# Variants of a minibinder against Pseudomonas SdhE

The target was the FAD assembly factor SdhE from Pseudomonas.

Target sequence: MVEDVELNRLYWHSRRGMLELDVLLVPFVREVYPHLNDVDRDLYRRLLTCEDQDMFGWFMQRAESEDAELQRMVRMILDRVQPK

Starting binder sequence: SGLSPEEEYERERRLALLIARALLLMDAVAREFGDDEAFAEFLRALRRAGSLREAAGVSLRFLKIFKAKFPGVSEEAKREFDEIIRDLEEVLQ

Co-folded model of the target and the binder:
Amino acid sequence: MVEDVELNRLYWHSRRGMLELDVLLVPFVREVYPHLNDVDRDLYRRLLTCEDQDMFGWFMQRAESEDAELQRMVRMILDRVQPK
Amino acid sequence: SGLSPEEEYERERRLALLIARALLLMDAVAREFGDDEAFAEFLRALRRAGSLREAAGVSLRFLKIFKAKFPGVSEEAKREFDEIIRDLEEVLQ
Repeated sequence: MVEDVELNRLYWHSRRGMLELDVLLVPFVREVYPHLNDVDRDLYRRLLTCEDQDMFGWFMQRAESEDAELQRMVRMILDRVQPK
Repeated sequence: SGLSPEEEYERERRLALLIARALLLMDAVAREFGDDEAFAEFLRALRRAGSLREAAGVSLRFLKIFKAKFPGVSEEAKREFDEIIRDLEEVLQ
């Protein structure tokens, strides 16, 4: 499915050194990313190119990305941790 | 520790997701009550943690502080505070 080398590099990029992002991104890349289709895998990789402060604002729901696809990925990540 | 690799993985997963839930809850509560400094203090303490386990301990401590500081939160928020606290205490045993 996903090669170990690519996944290791992605794990490295998912670890931002900002704990509040790491607790969202690292479990996601470990448990969800390997099962995503190619479109959503590319979308996750694109999310990781965003600035940490932008992602933090999106995850804390203080703002939404103007890019509807990035906002869809943000929602997918949050879906695992939001109250039911 | 004494945990198998699979048990260590599951524990780390649970801790990370509980911390994430705590972050979302406390940010929302601080914003609702206009107390940005309360959340900022939590973030500063969280960022000083040197391990996932320490970060979970910080989160547990601040959840209790927030629960006492903001008694006016909704019943749903009170249940969520209690759930996260209980689950953190269980995992950190």

All structures and binding changes described here were predicted by computation, not observed in experiments.

## Leu18 to Gly

Binder Leu18, in helix 1, had no consistent contact with the target. Its replacement with Gly was expected to raise affinity. Gly18 made no stable contact either, so the contacts did not explain the gain. This mutant became the baseline, the design on which further replacements were made.

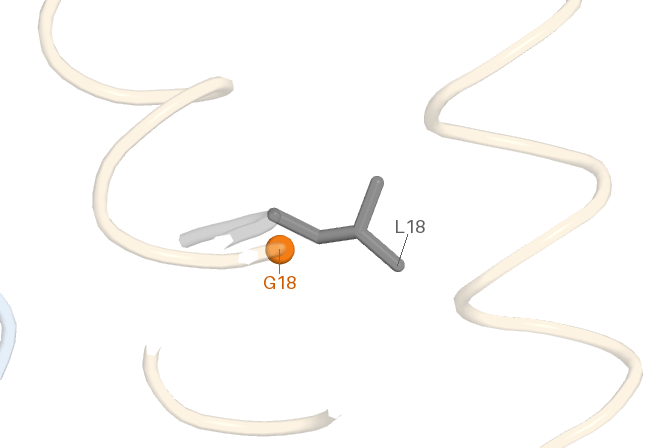
Leu18 to Gly (old side chain gray, new residue orange), with no target residue, otherwise blue, near enough to draw. These views use one predicted model apiece and draw its polar contacts as dashes; only those that persist from model to model count as bonds in the text.

## Ser59 to Ala

Ser59, in binder helix 3, did not engage the target. One would have expected the Ala mutant to bind about as tightly as the baseline. Ala59 also stayed out of contact, which probably made the lost hydroxyl unimportant. Ser59 was kept.

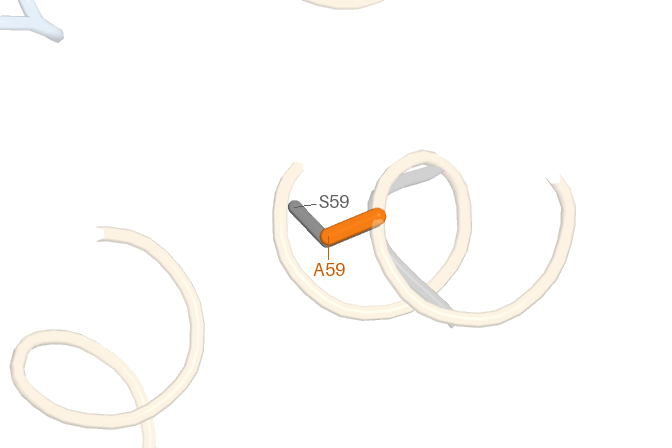
Ser59 to Ala, with no target residue close enough to show.

## Leu24 to Gly

Binder Leu24, in helix 1, rested against target Met60, Leu78, Val81 and Gln82. In predicted binding, replacing it with Gly made the binder far inferior to the baseline. The mutant could not be placed reliably on the target and was dropped. Gly presumably left this largely hydrophobic patch uncovered and may also have loosened the helix.

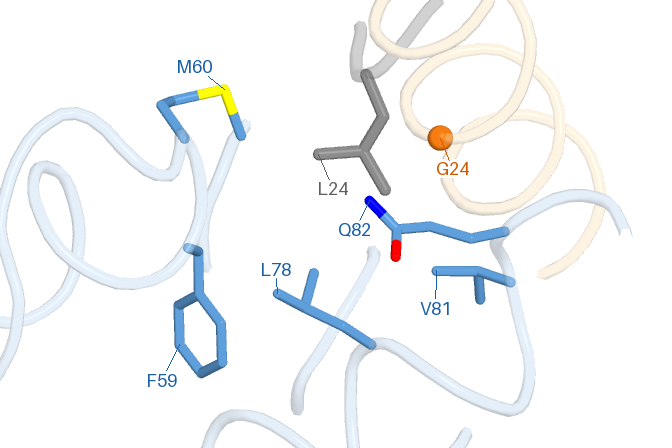
Leu24 to Gly, with target Phe59, Met60, Leu78, Val81 and Gln82.

## Glu76 to Ala

Glu76, in binder helix 4, only grazed target Lys84. With Ala there, the modelled interface became neither stronger nor weaker. Ala76 had no regular partner, and binder Arg13 no longer sat near the similarly charged target Arg80. Neither difference seemed to matter much, and the baseline stood.

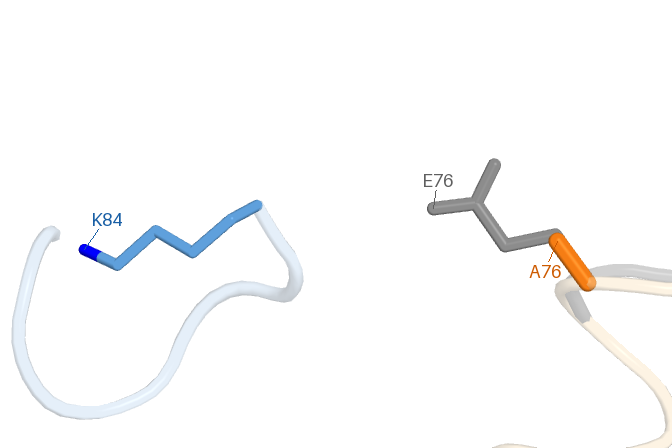
Glu76 to Ala, with target Lys84.

## Leu23 to Val

Leu23, in binder helix 1, lay against target Glu20. Replacement with Val appeared to impair predicted binding. Val23 touched target Met60 instead, and binder Leu43 also lost its contact with target Glu20. The shorter, beta-branched side chain probably supported the packing around that glutamate less well. Leu23 stayed.

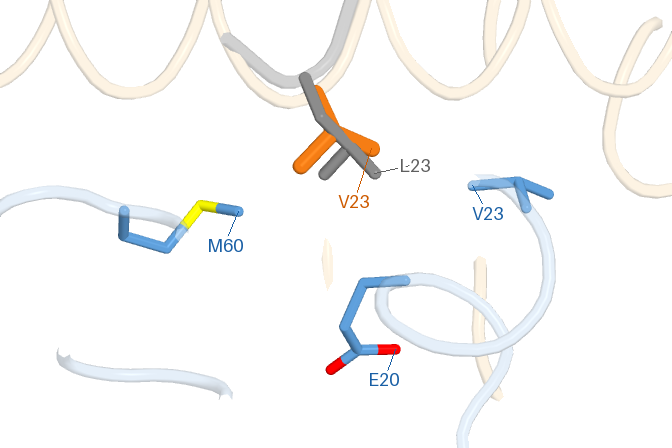
Leu23 to Val, with target Glu20, Val23 and Met60.

## Leu24 to Phe

Phe replaced binder Leu24, which touched target Met60, Leu78, Val81 and Gln82. The prediction marked this mutant as probably a much worse binder. The ring kept those partners and added target Leu24 and Phe59, while binder Phe39 reached target Met60. However, binder Ala20 lost contact with target Leu24, suggesting that the extra bulk disturbed the neighbouring fit. The replacement was discarded.

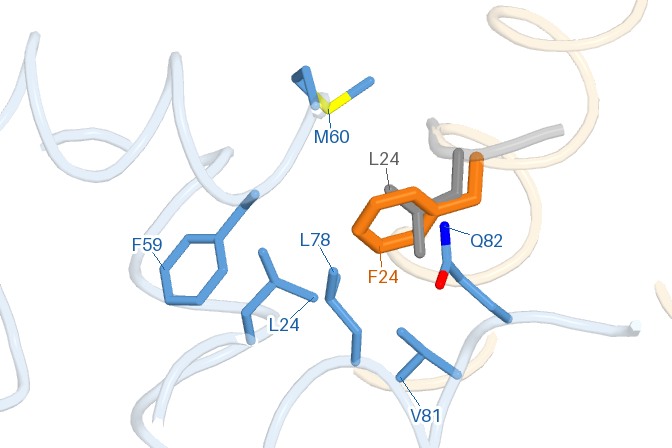
Binder Leu24 to Phe, with target Leu24, Phe59, Met60, Leu78, Val81 and Gln82.

## Ala20 to Phe

Ala20, in binder helix 1, nestled against target Val23, Leu24 and Val81. Phe at this position was expected to lower affinity greatly. It additionally reached target Phe59, Met60 and Leu78, but binder Leu24 lost target Leu78 and Val81, and binder Arg21 also lost Val81. Despite some new contacts elsewhere, the ring likely crowded its neighbours off the target. Ala20 was retained.

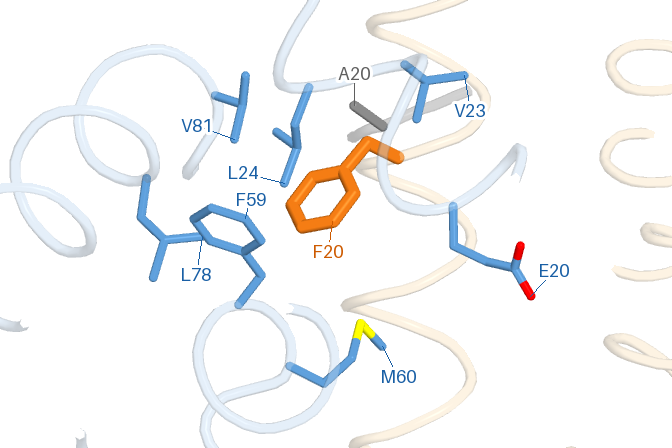
Ala20 to Phe, with target Glu20, Val23, Leu24, Phe59, Met60, Leu78 and Val81.

## Tyr9 to Ile

Tyr9, in binder helix 1, leaned on target Arg30 and hydrogen-bonded to target Glu31. One would have expected the Ile mutant to bind about as tightly as the baseline. Ile9 lost the hydrogen bond and merely brushed Arg30, while binder Arg13 was no longer close to target Arg80. The tyrosine contacts may have been worth little, or reduced repulsion may have offset their loss. The baseline was unchanged.

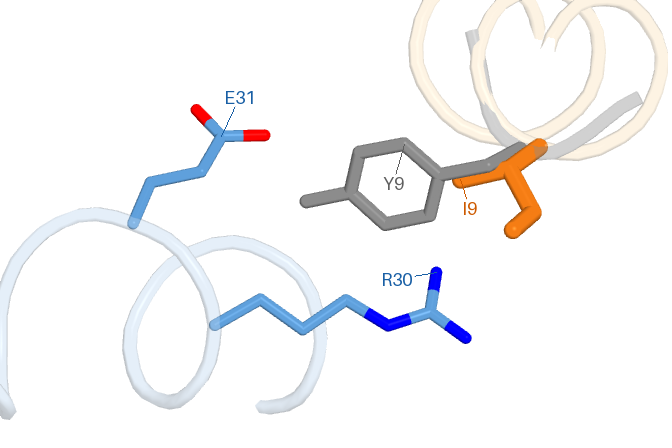
Tyr9 to Ile, with target Arg30 and Glu31.

## Ala20 to Leu

Leu replaced binder Ala20, whose methyl group met target Val23, Leu24 and Val81. In terms of computed binding, the mutant was far inferior to the baseline. It had no dependable binding arrangement and was set aside. As with Phe, the side chain was probably too large, however well its hydrophobicity suited the surface.

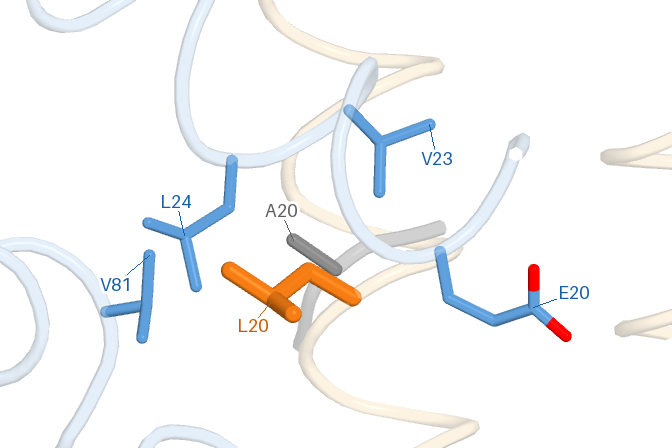
Ala20 to Leu, with target Glu20, Val23, Leu24 and Val81.

## Ile19 to Met

Ile19, in binder helix 1, contacted target Val23. With Met in its place, the predicted interface became weaker. Met19 still touched Val23, binder Leu43 gained target Phe56, and binder Arg13 drew away from target Arg80, so the contacts offered no clear cause. Flexible Met may have fitted less snugly than Ile, which was kept.

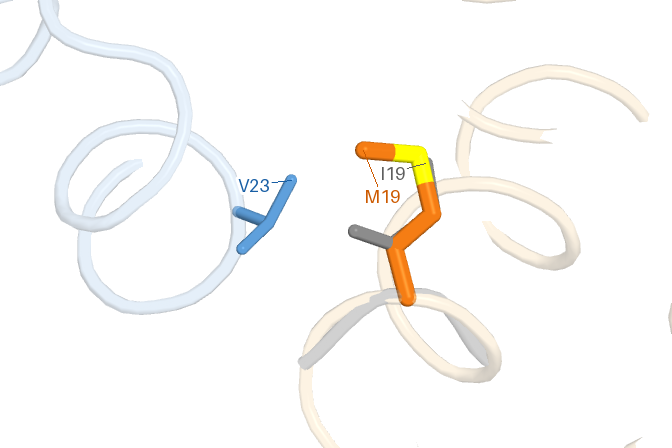
Ile19 to Met, with target Val23.

## Glu80 to Met

Glu80, in binder helix 4, sat against Pro83 in the target's terminal loop. Replacement with Met appeared to improve modelled binding. Met80 had no persistent target contact in this mutant, so no new interaction accounted for the result. Removing a charge beside the nonpolar proline may have helped. The mutant, carrying Gly18 and Met80, became the baseline.

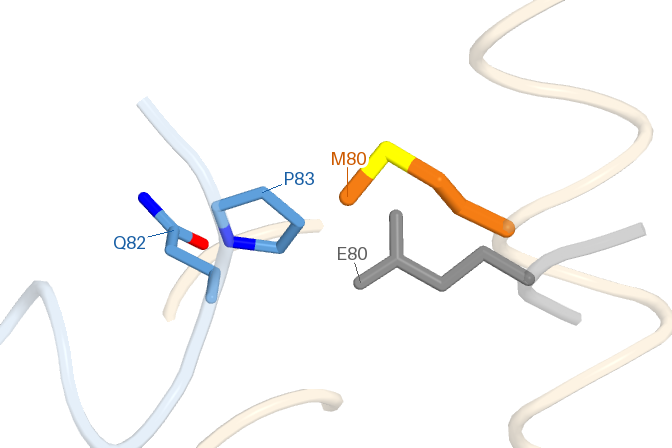
Glu80 to Met, with target Gln82 and Pro83.

## Asp27 to Trp

Asp27, in binder helix 1, touched target Met60 and formed a salt bridge with target Arg62. Replacing it with Trp was expected to lower affinity. Trp27 lay against both residues and hydrogen-bonded to the Met60 backbone, and binder Arg31 was no longer near Arg62. These changes apparently did not compensate for the lost charge pair, and Asp27 remained.

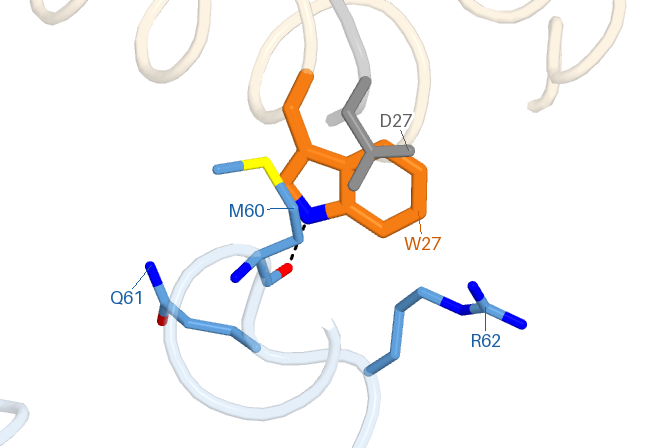
Asp27 to Trp, with target Met60, Gln61 and Arg62.

## Ala20 to Gln

Binder Ala20, seated against target Val23, Leu24 and Val81, was replaced with Gln. One would have expected this mutant to bind far more weakly than the baseline. Its position on the target was uncertain, and it was not carried forward. Burying a polar amide may have been costly, but the similar results with Phe and Leu pointed to size as the shared problem.

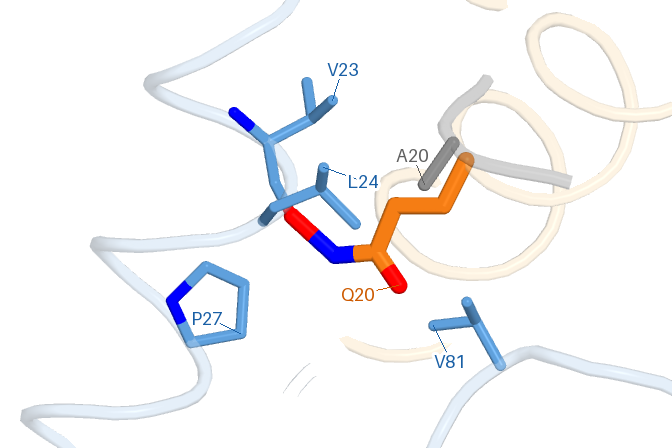
Ala20 to Gln, with target Val23, Leu24, Pro27 and Val81.

## Leu24 to Ile

Binder Leu24 spanned target Met60, Leu78, Val81 and Gln82. In predicted binding, replacement with Ile left the binder on par with the baseline. Ile24 kept only Met60, which binder Leu23 now touched too. An aliphatic side chain of the same size seemed sufficient, even with less reach. The baseline kept Leu.

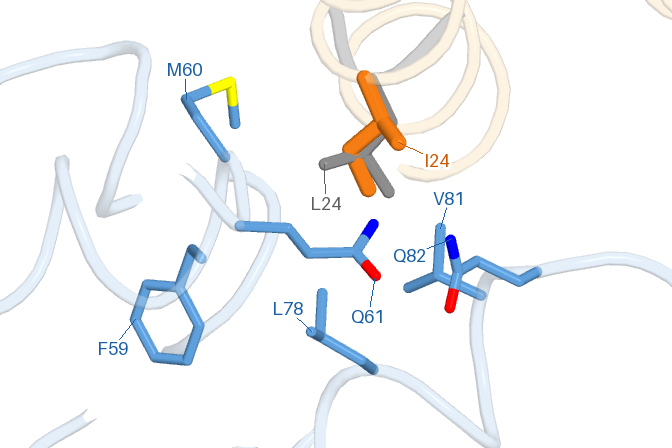
Leu24 to Ile, with target Phe59, Met60, Gln61, Leu78, Val81 and Gln82.

## Leu17 to Asp

Leu17, in binder helix 1, touched target Val81 in the baseline, having touched target Pro27 in the starting design. With Asp there, the computed interface became stronger. Asp17 formed a salt bridge with target Arg80, and binder Tyr9 gained packing against target Glu31, although binder Ala20 and Leu24 both lost target Val81. A negative charge probably suited this spot because target Arg80 otherwise faced the positive binder Arg13. This mutant became the baseline.

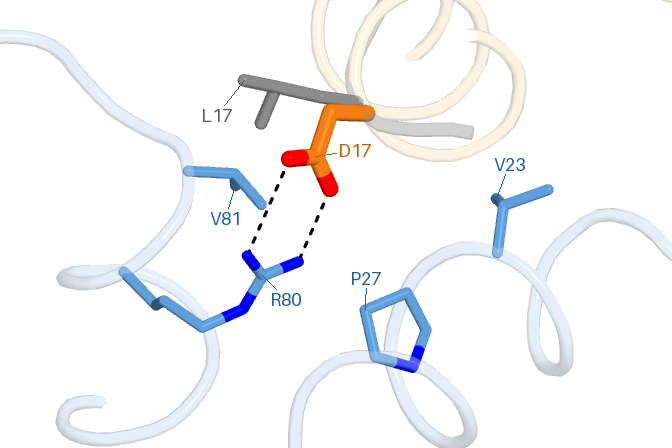
Leu17 to Asp, with target Val23, Pro27, Arg80 and Val81.

## Leu24 to Ile alongside Asp17

Ile again replaced binder Leu24, which now contacted target Met60, Leu78 and Gln82. The prediction marked this as probably a neutral change. Ile24 held Met60 and Gln82 but lost Leu78, and binder Leu23 again picked up Met60, perhaps compensating. The replacement was not adopted.

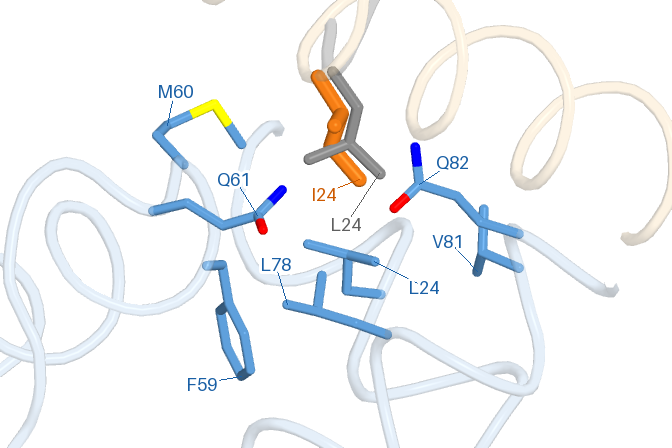
Binder Leu24 to Ile, with target Leu24, Phe59, Met60, Gln61, Leu78, Val81 and Gln82.

## Leu18 to Gly, Glu80 to Met and Leu17 to Asp together

The best design in the series carried these three replacements and ranked far above the start in predicted binding. Its interface was modelled with confidence, and in it binder Met80 did rest against target Pro83.

Final binder sequence: SGLSPEEEYERERRLADGIARALLLMDAVAREFGDDEAFAEFLRALRRAGSLREAAGVSLRFLKIFKAKFPGVSEEAKRMFDEIIRDLEEVLQ

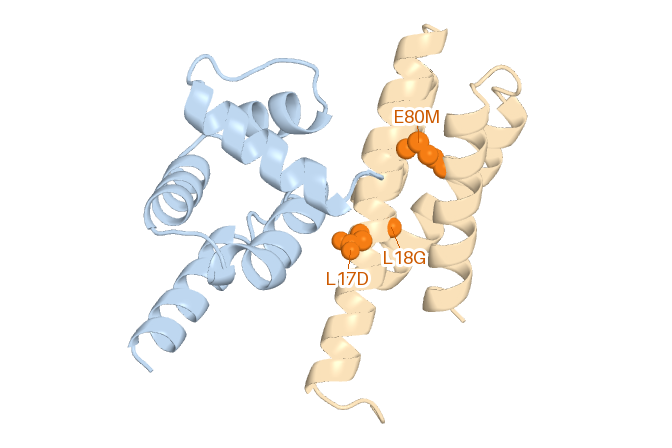
The final complex, with the target pale blue, the binder pale orange and the side chains that differ from the start as orange spheres.

## What SdhE wanted from a binder

Binder helix 1 carried most of the interface. The predictions favored small Ala at position 20, against target Val23 and Leu24, and a medium aliphatic residue, Leu or Ile, at position 24, against target Met60. Beside these, they preferred Ile over Met at 19 and Leu over Val at 23. They also favored Asp at binder positions 17 and 27, paired with target Arg80 and Arg62 respectively. In helix 2, binder Leu46 met target Leu19 and binder Arg47 paired with target Glu20, though neither was varied.

Gly18 and Met80 in the binder were favored for less clear reasons, while the replacements at 9, 59 and 76 made little difference. The changes to avoid were larger side chains at 20, Gly or Phe at 24, and trading the salt bridge at 27 for aromatic bulk. Touching more of the target did not by itself improve predicted binding.